The target is a glycoside hydrolase family 104 protein from Betaproteobacteria, possibly a single domain of it. The site of interest combines a loop rich in proline and glycine with neighbouring helices and a short stretch of strand. The binder is an antibody Fv. All structures and binding effects described here were computed, and none was measured.

Target sequence: MADTNVRAFLHVIRAGEGTADEDGYRRHFGGELFTDFSRHPNRAITKTLGDKQLTSTAAGAYQFLGRTWSECQAALNLPDFSPASQDLAAVFLIARRKGLEHAIAGRLEQAIAACANEWASLPGSPYGQPTKTLAQCHAVYKQHGGTYAPAASTLRRRSKQSRPTRQRWRRPRRPWNRTGFNSRRPTAAGLRERARPTLRCLATT

Starting design: VH: EVQLVESGGGLVQPGGSLRLSCAASGYTFSDYAINWVRQAPGKGLEWMGWIKANVGRIIYADSVKGRFTFSLDTSKSTAYLQMNSLRAEDTAVYYCARYLGKRALGYWGQGTLVTVSS VL: DIQMTQSPSSLSASVGDRVTITCKASQNVFYELAWYQQKPGKAPKALIYSADELNSGVPYRFSGSGSGTDFTLTISSLQPEDFATYYCQQTFSSTYTFGQGTKVEIK

Folding the sequences together gives this model.
């Protein structure tokens, strides 16, 4: 789907996952790059983060675990691990978390709240990994062309508002915060089980 | 060393109120949610919800919505559970717990007993 | 809320036995399942996260498997310190739910 607000929200996710740059679609957990887009690399990488050692198969712009990718690939019939396939898989994960309607409508903070269980770098994630602030997420969202739904209680300026505003959603809803990075191990092989998989990206510190 | 310590449990009559505290130490309090979990005598664990400081997110289990409220005092690294309109079925050991940084509750307090009885 | 149902509710076993406990979710939770051990009078202890990832310091005789709706905790050779109650918990939805528990008793 080519929705402008959804694309801007994808960039918010990438900023939190450390994959916002041009090479982000080919980045392993820990920063090393791969070159082959025909498949998810499914390579377990171990890094020391703070006082913990973390192992993860996370890869790509949205840091898909190998088993998370397999579920997306099966559900969407994805032919490869190309940037286009990665974007589709990310949208699928947003939808299964019930964040997609929020993202389409420009309800950025509600989309973030819905998806923070999927990407632990999003504000308000309960898991203790490093997160972006809401201010940082709004900045990235606007930089990439995102627009906002009117808030019922704060937007009374109907006749003048052809211009976007930096409405500060004080976030009524549950901001997300964490520390640490993706914590992944090679996990269960043979994730091919469900016709309707939905997946998550787990990261820890 | 991460520590969580509950306090404030005791005997209370039906319809009464009680506030529990969870004092946290050994980590950056705002980075993790504090979960509340209760266990009635001889029964299983019941997740009640969680609260996180750093953008004010709160999730309640359906069983506790409306009567129970989570809050925080970040300056004291303390989470609170306000319980109102208490009933006999609220009798339980109440735990606070925090994630490991992975999706399991790895740090737990010792629990505080709340008894709701005439 | 996603309901988690454990089987059996209790079991008796001897030291050295292989013990298997199952947990079923009312809807797909993918790999987002944790296992806990609780001894009487103590807080629960996390054993496994993400269905099959062993928590640091947990003996290798514990293992987890499964995905979607069906999950298993296995103790390959039961030890005296393993007599306890075991709980699964899904962590997929915004409301995390525990199974009702499985008590493992000495035979």
């Amino acid at each position: 789907m080519a929705d402008t607000n959804v694309r801007a929200f994808l960039h918010v996710i990438r900023a939190g996952e450390g994959t916002a740059d041009e090479d982000g679609y080919r980045r392993h957990f820990g920063g090393e790059l791969f070159t082959d887009f025909s498949r998810h690399p499914n390579r377990a990488i171990t890094k020391t983060l703070g006082d913990k050692q973390l192992t993860s198969t996370a890869a790509g712009a949205y840091q898909f675990l190998g088993r998370t990718w397999s579920e997306c690939q099966a559900a969407l019939n994805l032919p490869d691990f190309s940037p286009a396939s990665q974007d589709l898989a990310a949208v699928f994960l947003i939808a299964r978390r019930k964040g997609l309607e929020h993202a389409i409508a420009g309800r950025l903070e509600q989309a973030i709240a819905a998806c923070a269980n999927e990407w632990a770098s999003l504000p308000g994630s309960p898991y203790g990994q490093p997160t972006k602030t809401l201010a940082q997420c709004h900045a990235v969202y606007k930089q990439h062309g995102g627009t906002y739904a009117p808030a019922a209680s704060t937007l009374r300026r109907r006749s003048k508002q052809s211009r976007p505003t930096r409405q500060r959603w004080r976030r009524p809803r549950r901001p997300w915060n964490r520390t640490g990075f993706n914590s992944r191990r090679p996990t269960a092989a043979g994730l091919r089980e469900r016709a309707r998989p939905t997946l998550r990206c787990l990261a820890t510190t | 060393e991460v520590q969580l310590v509950e306090s404030g449990g005791g005997l209370v009559q039906p319809g009464g109120s009680l506030r529990l505290s969870c004092a946290a130490s050994g980590y950056t309090f705002s980075d993790y949610a504090i979960n509340w979990v209760r266990q009635a005598p001889g029964k299983g664990l019941e997740w009640m919800g969680w609260i996180k400081a750093n953008v004010g997110r709160i999730i309640y289990a359906d069983s506790v919505k409306g009567r129970f409220t989570f809050s925080l005092d970040t300056s004291k690294s303390t989470a609170y559970l306000q319980m109102n309109s208490l009933r006999a079925e609220d009798t339980a050991v109440y735990y606070c717990a925090r994630y490991l940084g992975k999706r399991a509750l790895g740090y737990w307090g010792q629990g505080t007993l709340v008894t709701v009885s005439s | 809320d996603i309901q988690m149902t454990q089987s059996p509710s209790s079991l008796s076993a001897s030291v050295g036995d292989r013990v298997t406990i199952t947990c079923k979710a009312s809807q797909n939770v993918f790999y987002e399942l944790a296992w806990y051990q609780q001894k009487p009078g103590k807080a629960p202890k996390a054993l496994i996260y993400s269905a099959d990832e062993l928590n640091s310091g947990v003996p290798y005789r514990f293992s987890g498997s499964g995905s979607g709706t069906d999950f298993t905790l296995t103790i390959s050779s039961l030890q005296p310190e393993d007599f306890a109650t075991y709980y699964c918990q899904q962590t997929f939805s915004s409301t995390y739910t525990f199974g009702q528990g499985t008590k493992v008793e000495i035979k």

Heavy- and light-chain residues carry the prefixes H: and L:, and target residues have none. Numbering runs sequentially along each chain rather than following an antibody scheme.

In the starting model, the heavy chain gathered around the target loop from S125 to G128, with H:W50 against P126 and H:Y99 against P126 and Y127. The light chain faced the helical residues R67, E71, R96 and R97.

## Round 1: H:L100Q + L:Y31K

H:L100, in CDR-H3, made a backbone hydrogen bond to the target's K52, and L:Y31, in CDR-L1, packed on R67. Computationally, the binder carrying H:L100Q + L:Y31K bound far less well than the starting design, which was kept.

The variant could not be placed reliably, so its contacts are unknown. Replacing an aromatic ring with a lysine beside R67 may have traded packing for repulsion, though the glutamine could also have contributed.

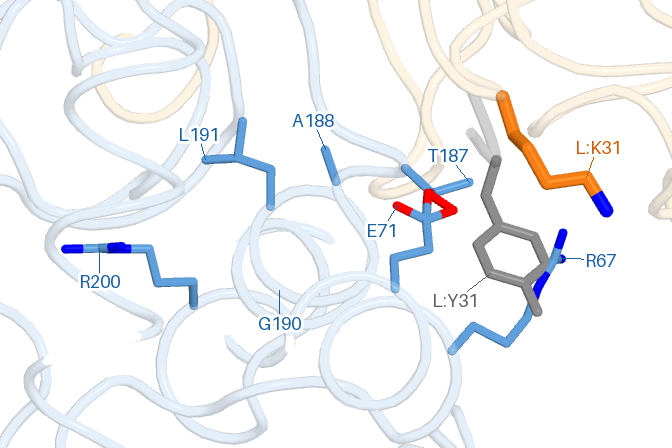
L:Y31K is shown with target residues including R67 and E71, with the old side chain in gray, the new one in orange and the target in blue. Throughout, dashed lines are the polar contacts of just the one model drawn; some don't hold up in repeat predictions, and the text doesn't count them.

## Round 2: L:Y31D + L:D52F

Both positions addressed R67, L:Y31 by packing and L:D52, in CDR-L2, through a salt bridge. The predicted outcome of L:Y31D + L:D52F was a large loss of binding, and the pair was dropped.

No dependable pose emerged. An acid and an aromatic ring were still present, but in exchanged positions, which suggests that R67 needs its partners in a particular arrangement.

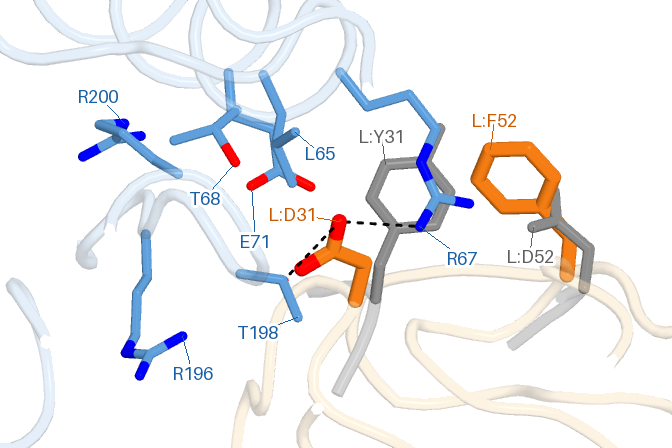
L:Y31D + L:D52F is shown with target residues including L65, R67, T68 and E71.

## Round 3: H:G56D + L:D52L

H:G56, in CDR-H2, had no lasting contact with the target, while L:D52 paired with R67. With H:G56D + L:D52L, predicted binding was poorer, so the starting design stood.

The variant's position was uncertain. Leucine, like phenylalanine before it, cannot form the salt bridge, but losing a glycine may also have strained CDR-H2.

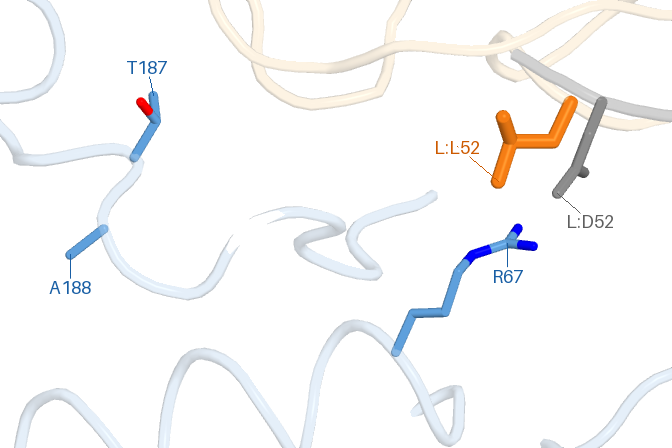
L:D52L is shown with target residues R67, T187 and A188.

## Round 4: L:Y31D + L:F92Y

L:Y31 lay against R67. L:F92, in CDR-L3, packed on R96 and R97 and hydrogen-bonded to R97 through the backbone. Under L:Y31D + L:F92Y, the modelled interaction was strongly disfavoured, and neither substitution was retained.

Again there was no trustworthy pose. Adding a hydroxyl to L:F92 was the milder change, and L:Y31D had now appeared in two large losses, so suspicion fell on the missing ring at L:31 without being confirmed.

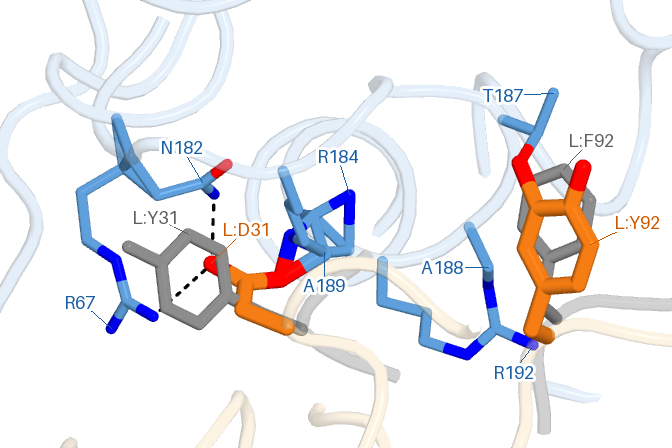
L:Y31D + L:F92Y is shown with target residues including R67, N182, R184 and R192.

## Round 5: H:S30Y

H:S30, in CDR-H1, did not consistently touch the target. Taken alone, H:S30Y was predicted to bind much less tightly than the best design so far, and it was discarded.

The complex was poorly defined, and the contacts do not explain the loss. A bulky ring might have disturbed the adjoining H:D31 to H:A33 segment, which held the target loop.

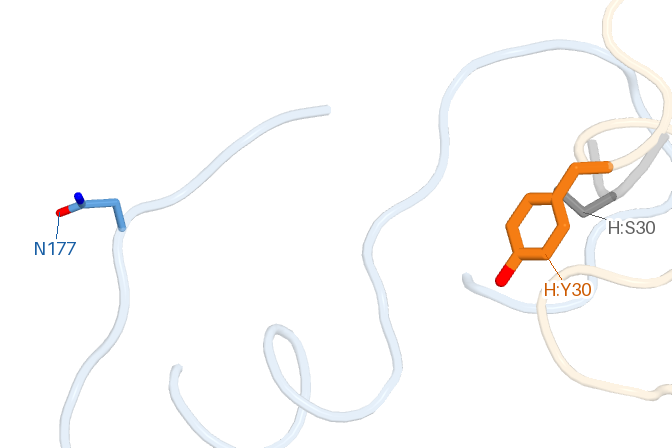
H:S30Y is shown with target residue N177.

## Round 6: H:D31I + H:K102T

H:D31 shared a backbone-to-backbone hydrogen bond with G128, and H:K102, in CDR-H3, only grazed Y127. The H:D31I + H:K102T variant was a much weaker binder in the prediction and was set aside.

It had no settled placement. Isoleucine could in principle keep a backbone bond, but both new residues are beta-branched, and either might have reshaped its loop.

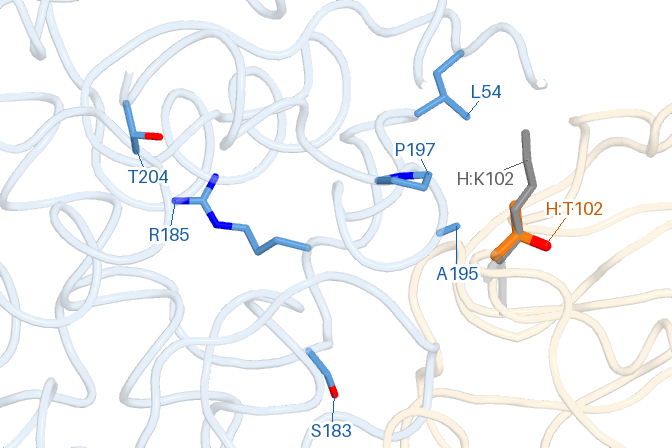
H:K102T is shown with target residues including L54, S183 and R185.

## Round 7: H:Y99E

H:Y99, in CDR-H3, packed against P126 and Y127. Computationally, the binder carrying H:Y99E compared very unfavourably with the starting design, which remained in place.

Although no reliable pose was available, this single substitution had a plausible explanation. Proline and tyrosine rings pack well against an aromatic face, whereas glutamate offers little such surface and is costly to bury without a positive partner.

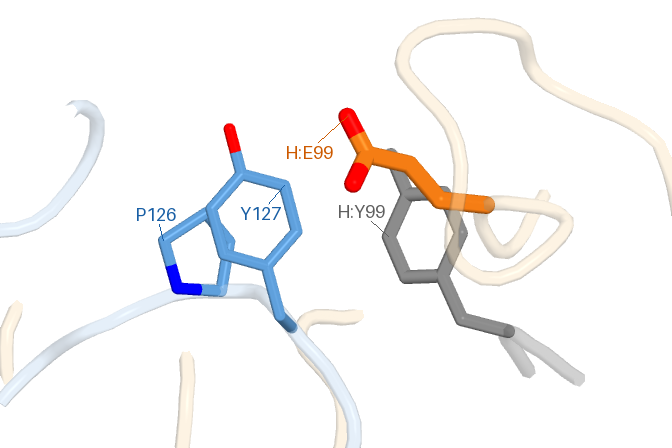
H:Y99E is shown with target residues P126 and Y127.

## Round 8: L:F30Y + L:Y31L

L:F30 packed on E71 and R96, and its neighbour L:Y31 on R67. The computed outcome of L:F30Y + L:Y31L was a loss of binding, and the pair was not adopted.

The binding geometry was unresolved. Lysine, aspartate and leucine at L:31 had now all accompanied losses, consistent with R67 preferring a flat ring against its guanidinium group. Each had come with a second substitution, however.

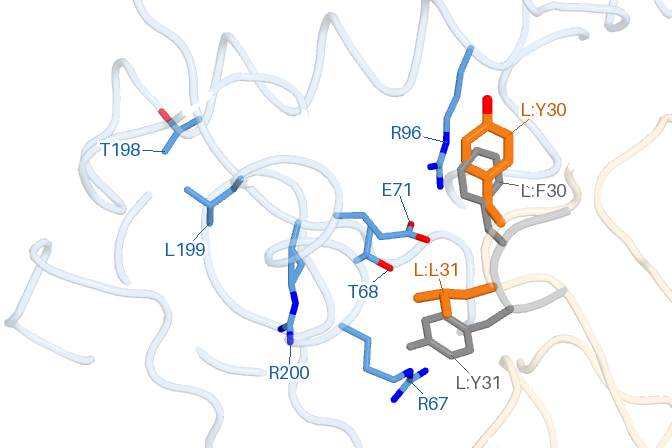
L:F30Y + L:Y31L is shown with target residues including R67, T68, E71 and R96.

## Round 9: H:V55T

H:V55, in CDR-H2, packed on the helical residue L134. With H:V55T, binding was expected to be poorer, so valine stayed.

The variant could not be positioned with confidence. Threonine has nearly the shape of valine but replaces a methyl with a hydroxyl, so the likely cost was polarity at a hydrophobic contact.

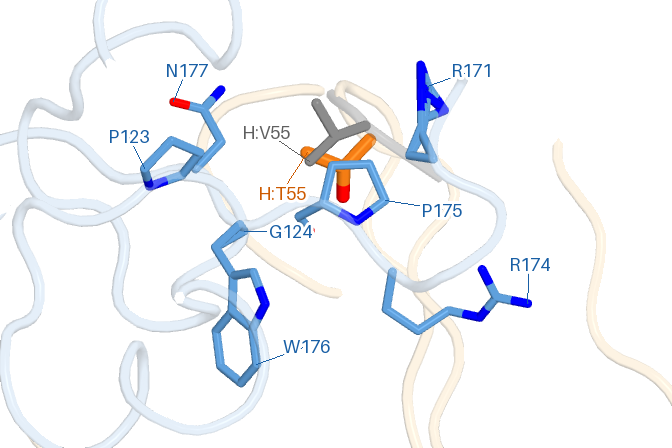
H:V55T, laid onto the earlier design's pose, is shown with target residues including P123, G124 and W176.

## Round 10: H:N54D

H:N54, in CDR-H2, had no persistent target contact. Under H:N54D, the predicted interaction was favoured, and this variant became the best design so far.

The pose shifted, and H:D54 hydrogen-bonded to the backbone of G124. A carboxylate is a stronger acceptor than an amide, and glycine leaves its backbone accessible, so the aspartate probably anchored this end of the target loop.

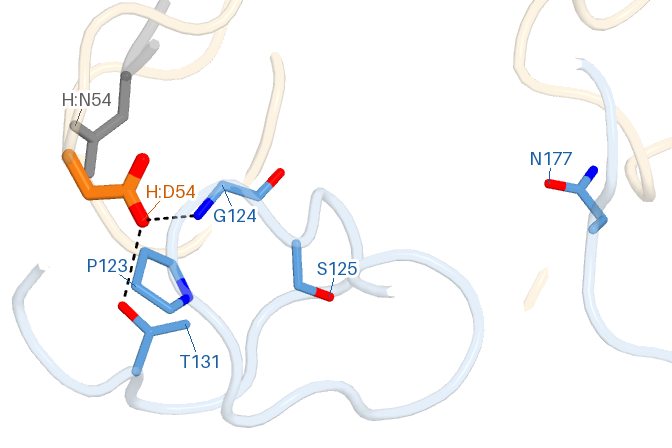
H:N54D is shown with target residues including P123, G124, S125 and T131.

## Round 11: L:E32R + L:L54I

L:E32, originally salt-bridged to R97, only brushed R97 and R192 in the shifted pose. L:L54 made no regular contact. The L:E32R + L:L54I variant was predicted to bind about as tightly as the H:N54D design, and it was not carried forward.

The binder moved, with L:R32 near the like-charged R97 and L:I54 still not engaging. H:K102 gained packing on Y127, and L:Y31 a hydrogen bond to T68. H:Y99 lost P126, while H:R103 lost its bond to the N117 backbone but also escaped its own proximity to R97. These changes may have cancelled, and the tolerated charge reversal suggests that L:E32 contributed little in this background.

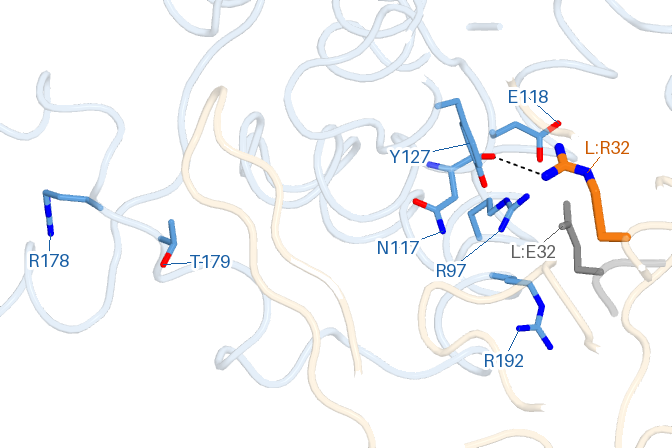
L:E32R is shown with target residues including R97, N117, E118 and Y127.

## Round 12: H:Y32E + H:I59A

H:Y32, in CDR-H1, packed on Y127 and G128, whereas H:I59 had no stable hold on the target. In the model, H:Y32E + H:I59A was a far weaker binder than the best design so far and was rejected.

No convincing pose was found. As in round 7, an acid had replaced a ring on the target loop, which was the likelier cause, although H:I59A might have removed support within the antibody.

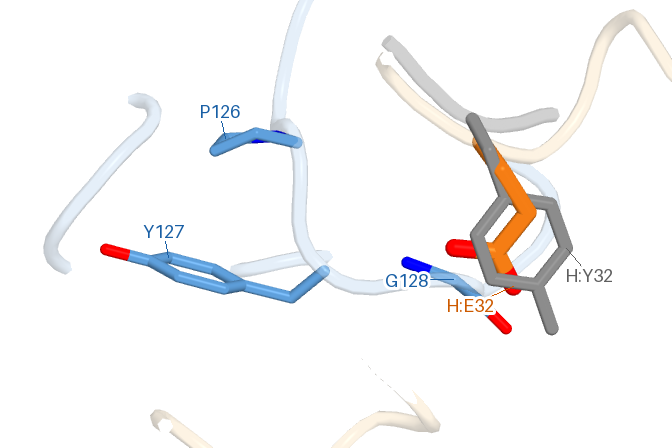
H:Y32E is shown with target residues P126, Y127 and G128.

## Round 13: L:F30Y + L:S94E

L:F30 now packed only on R96, and L:S94, in CDR-L3, lightly touched N117. Computationally, the binder carrying L:F30Y + L:S94E compared favourably with the best design so far, and both substitutions joined H:N54D.

In an adjusted pose, L:Y30 packed on both E71 and R96, while L:E94 found no steady partner. Tyrosine keeps the ring and adds a polar tip that may suit these charged neighbours, but the glutamate could have helped indirectly, so neither earned sole credit. The result also pointed towards L:Y31L as the liability in round 8, although the background differed.

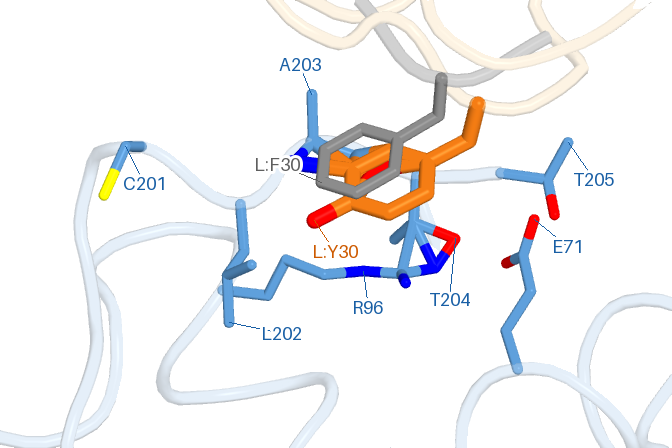
L:F30Y is shown with target residues including E71 and R96.

## Round 14: H:Y32I

H:Y32 still rested on Y127 and G128. The predicted outcome of H:Y32I was a large loss of binding, and the round 13 design was kept.

The pose changed, and H:I32 reached G128 but not Y127. The backbone bond from H:D31 to G128 and the packing of H:K52 on P126 also disappeared. Together with round 12, this suggested that hydrophobicity alone was insufficient, and that the broad tyrosine ring helped seat the neighbouring contacts.

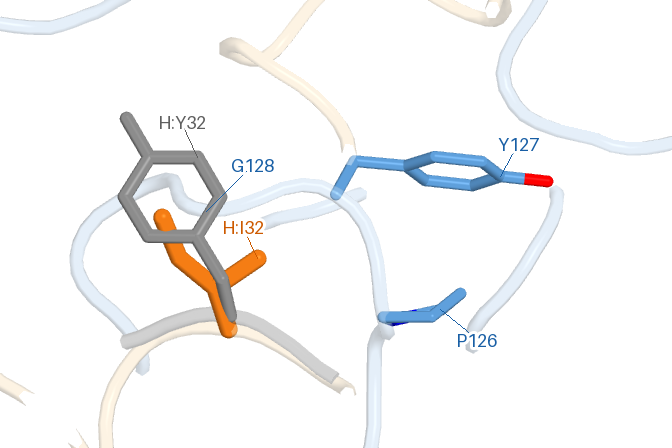
H:Y32I, with the old binder laid onto the new pose, is shown with target residues P126, Y127 and G128.

## Round 15: H:L100F + H:G101F

By this stage H:L100 only skimmed the target's K52, and H:G101 made marginal contact with Y127 and Q129. With H:L100F + H:G101F, binding was predicted to be better, and both substitutions were kept.

The binder shifted, with H:F100 packing on K52 and H:F101 on L54 in the target's strand. H:K102 gained packing on Y127, and L:T91 a backbone hydrogen bond to it. H:R103 moved away from R97 and lost its bond to N117, H:Y99 lost P126, and L:E32 came near the like-charged E118. The rings probably helped by covering the leucine and the aliphatic part of the lysine, though their separate shares are unknown.

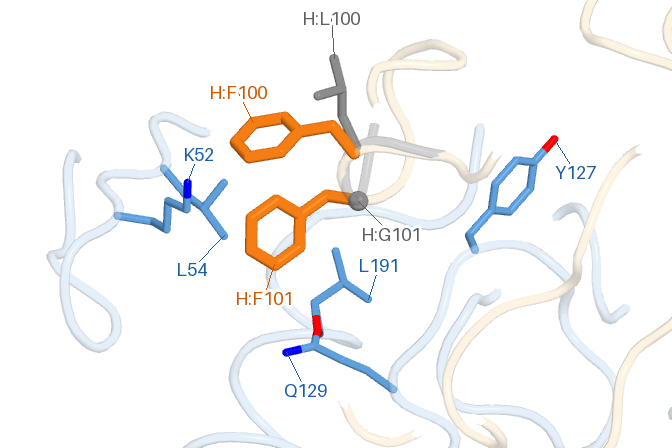
H:L100F + H:G101F, with the old binder laid onto the new pose, is shown with target residues including K52, L54, Y127 and Q129.

## What the predictions favour

The best design overall carried H:N54D + H:L100F + H:G101F + L:F30Y + L:S94E. It was predicted to bind far better than the starting design, with a confidently modelled interface.

Final design: VH: EVQLVESGGGLVQPGGSLRLSCAASGYTFSDYAINWVRQAPGKGLEWMGWIKADVGRIIYADSVKGRFTFSLDTSKSTAYLQMNSLRAEDTAVYYCARYFFKRALGYWGQGTLVTVSS VL: DIQMTQSPSSLSASVGDRVTITCKASQNVYYELAWYQQKPGKAPKALIYSADELNSGVPYRFSGSGSGTDFTLTISSLQPEDFATYYCQQTFSETYTFGQGTKVEIK

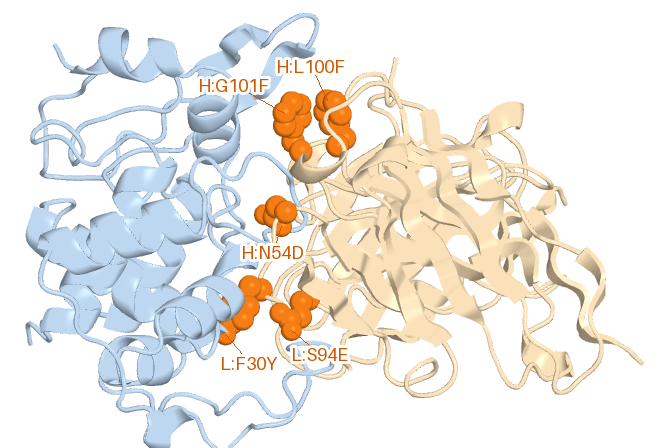
The whole final complex is shown with the target in pale blue, the binder in pale orange and the side chains that differ from the start as orange spheres.

The predictions favoured a binder that surrounded the G124 to G128 loop with aromatic rings and hydrogen bonds. H:W50 covered P126, while H:Y32, H:Y99 and L:Y96 met Y127. The loop's backbone was held by H:D31, H:A33, H:K52, H:R57 and an aspartate at H:54. On either side, nonpolar side chains suited the target, with valine at H:55 against L134 and phenylalanines at H:100 and H:101 against K52 and L54.

On the helices, the favoured arrangement placed rings against arginines: L:Y31 on R67, L:Y30 on R96 and L:F92 on R97. L:D52 supplied a salt bridge to R67. The evidence here came from paired substitutions and was less certain. L:E32 paired with R97 again in the final model, but had tolerated reversal earlier.

The clearest things to avoid, by prediction, were losing the ring at H:32 or H:99, adding a hydroxyl at H:55 and putting a bulky tyrosine at H:30. Replacing L:Y31 or L:D52 also consistently accompanied weaker predicted binding.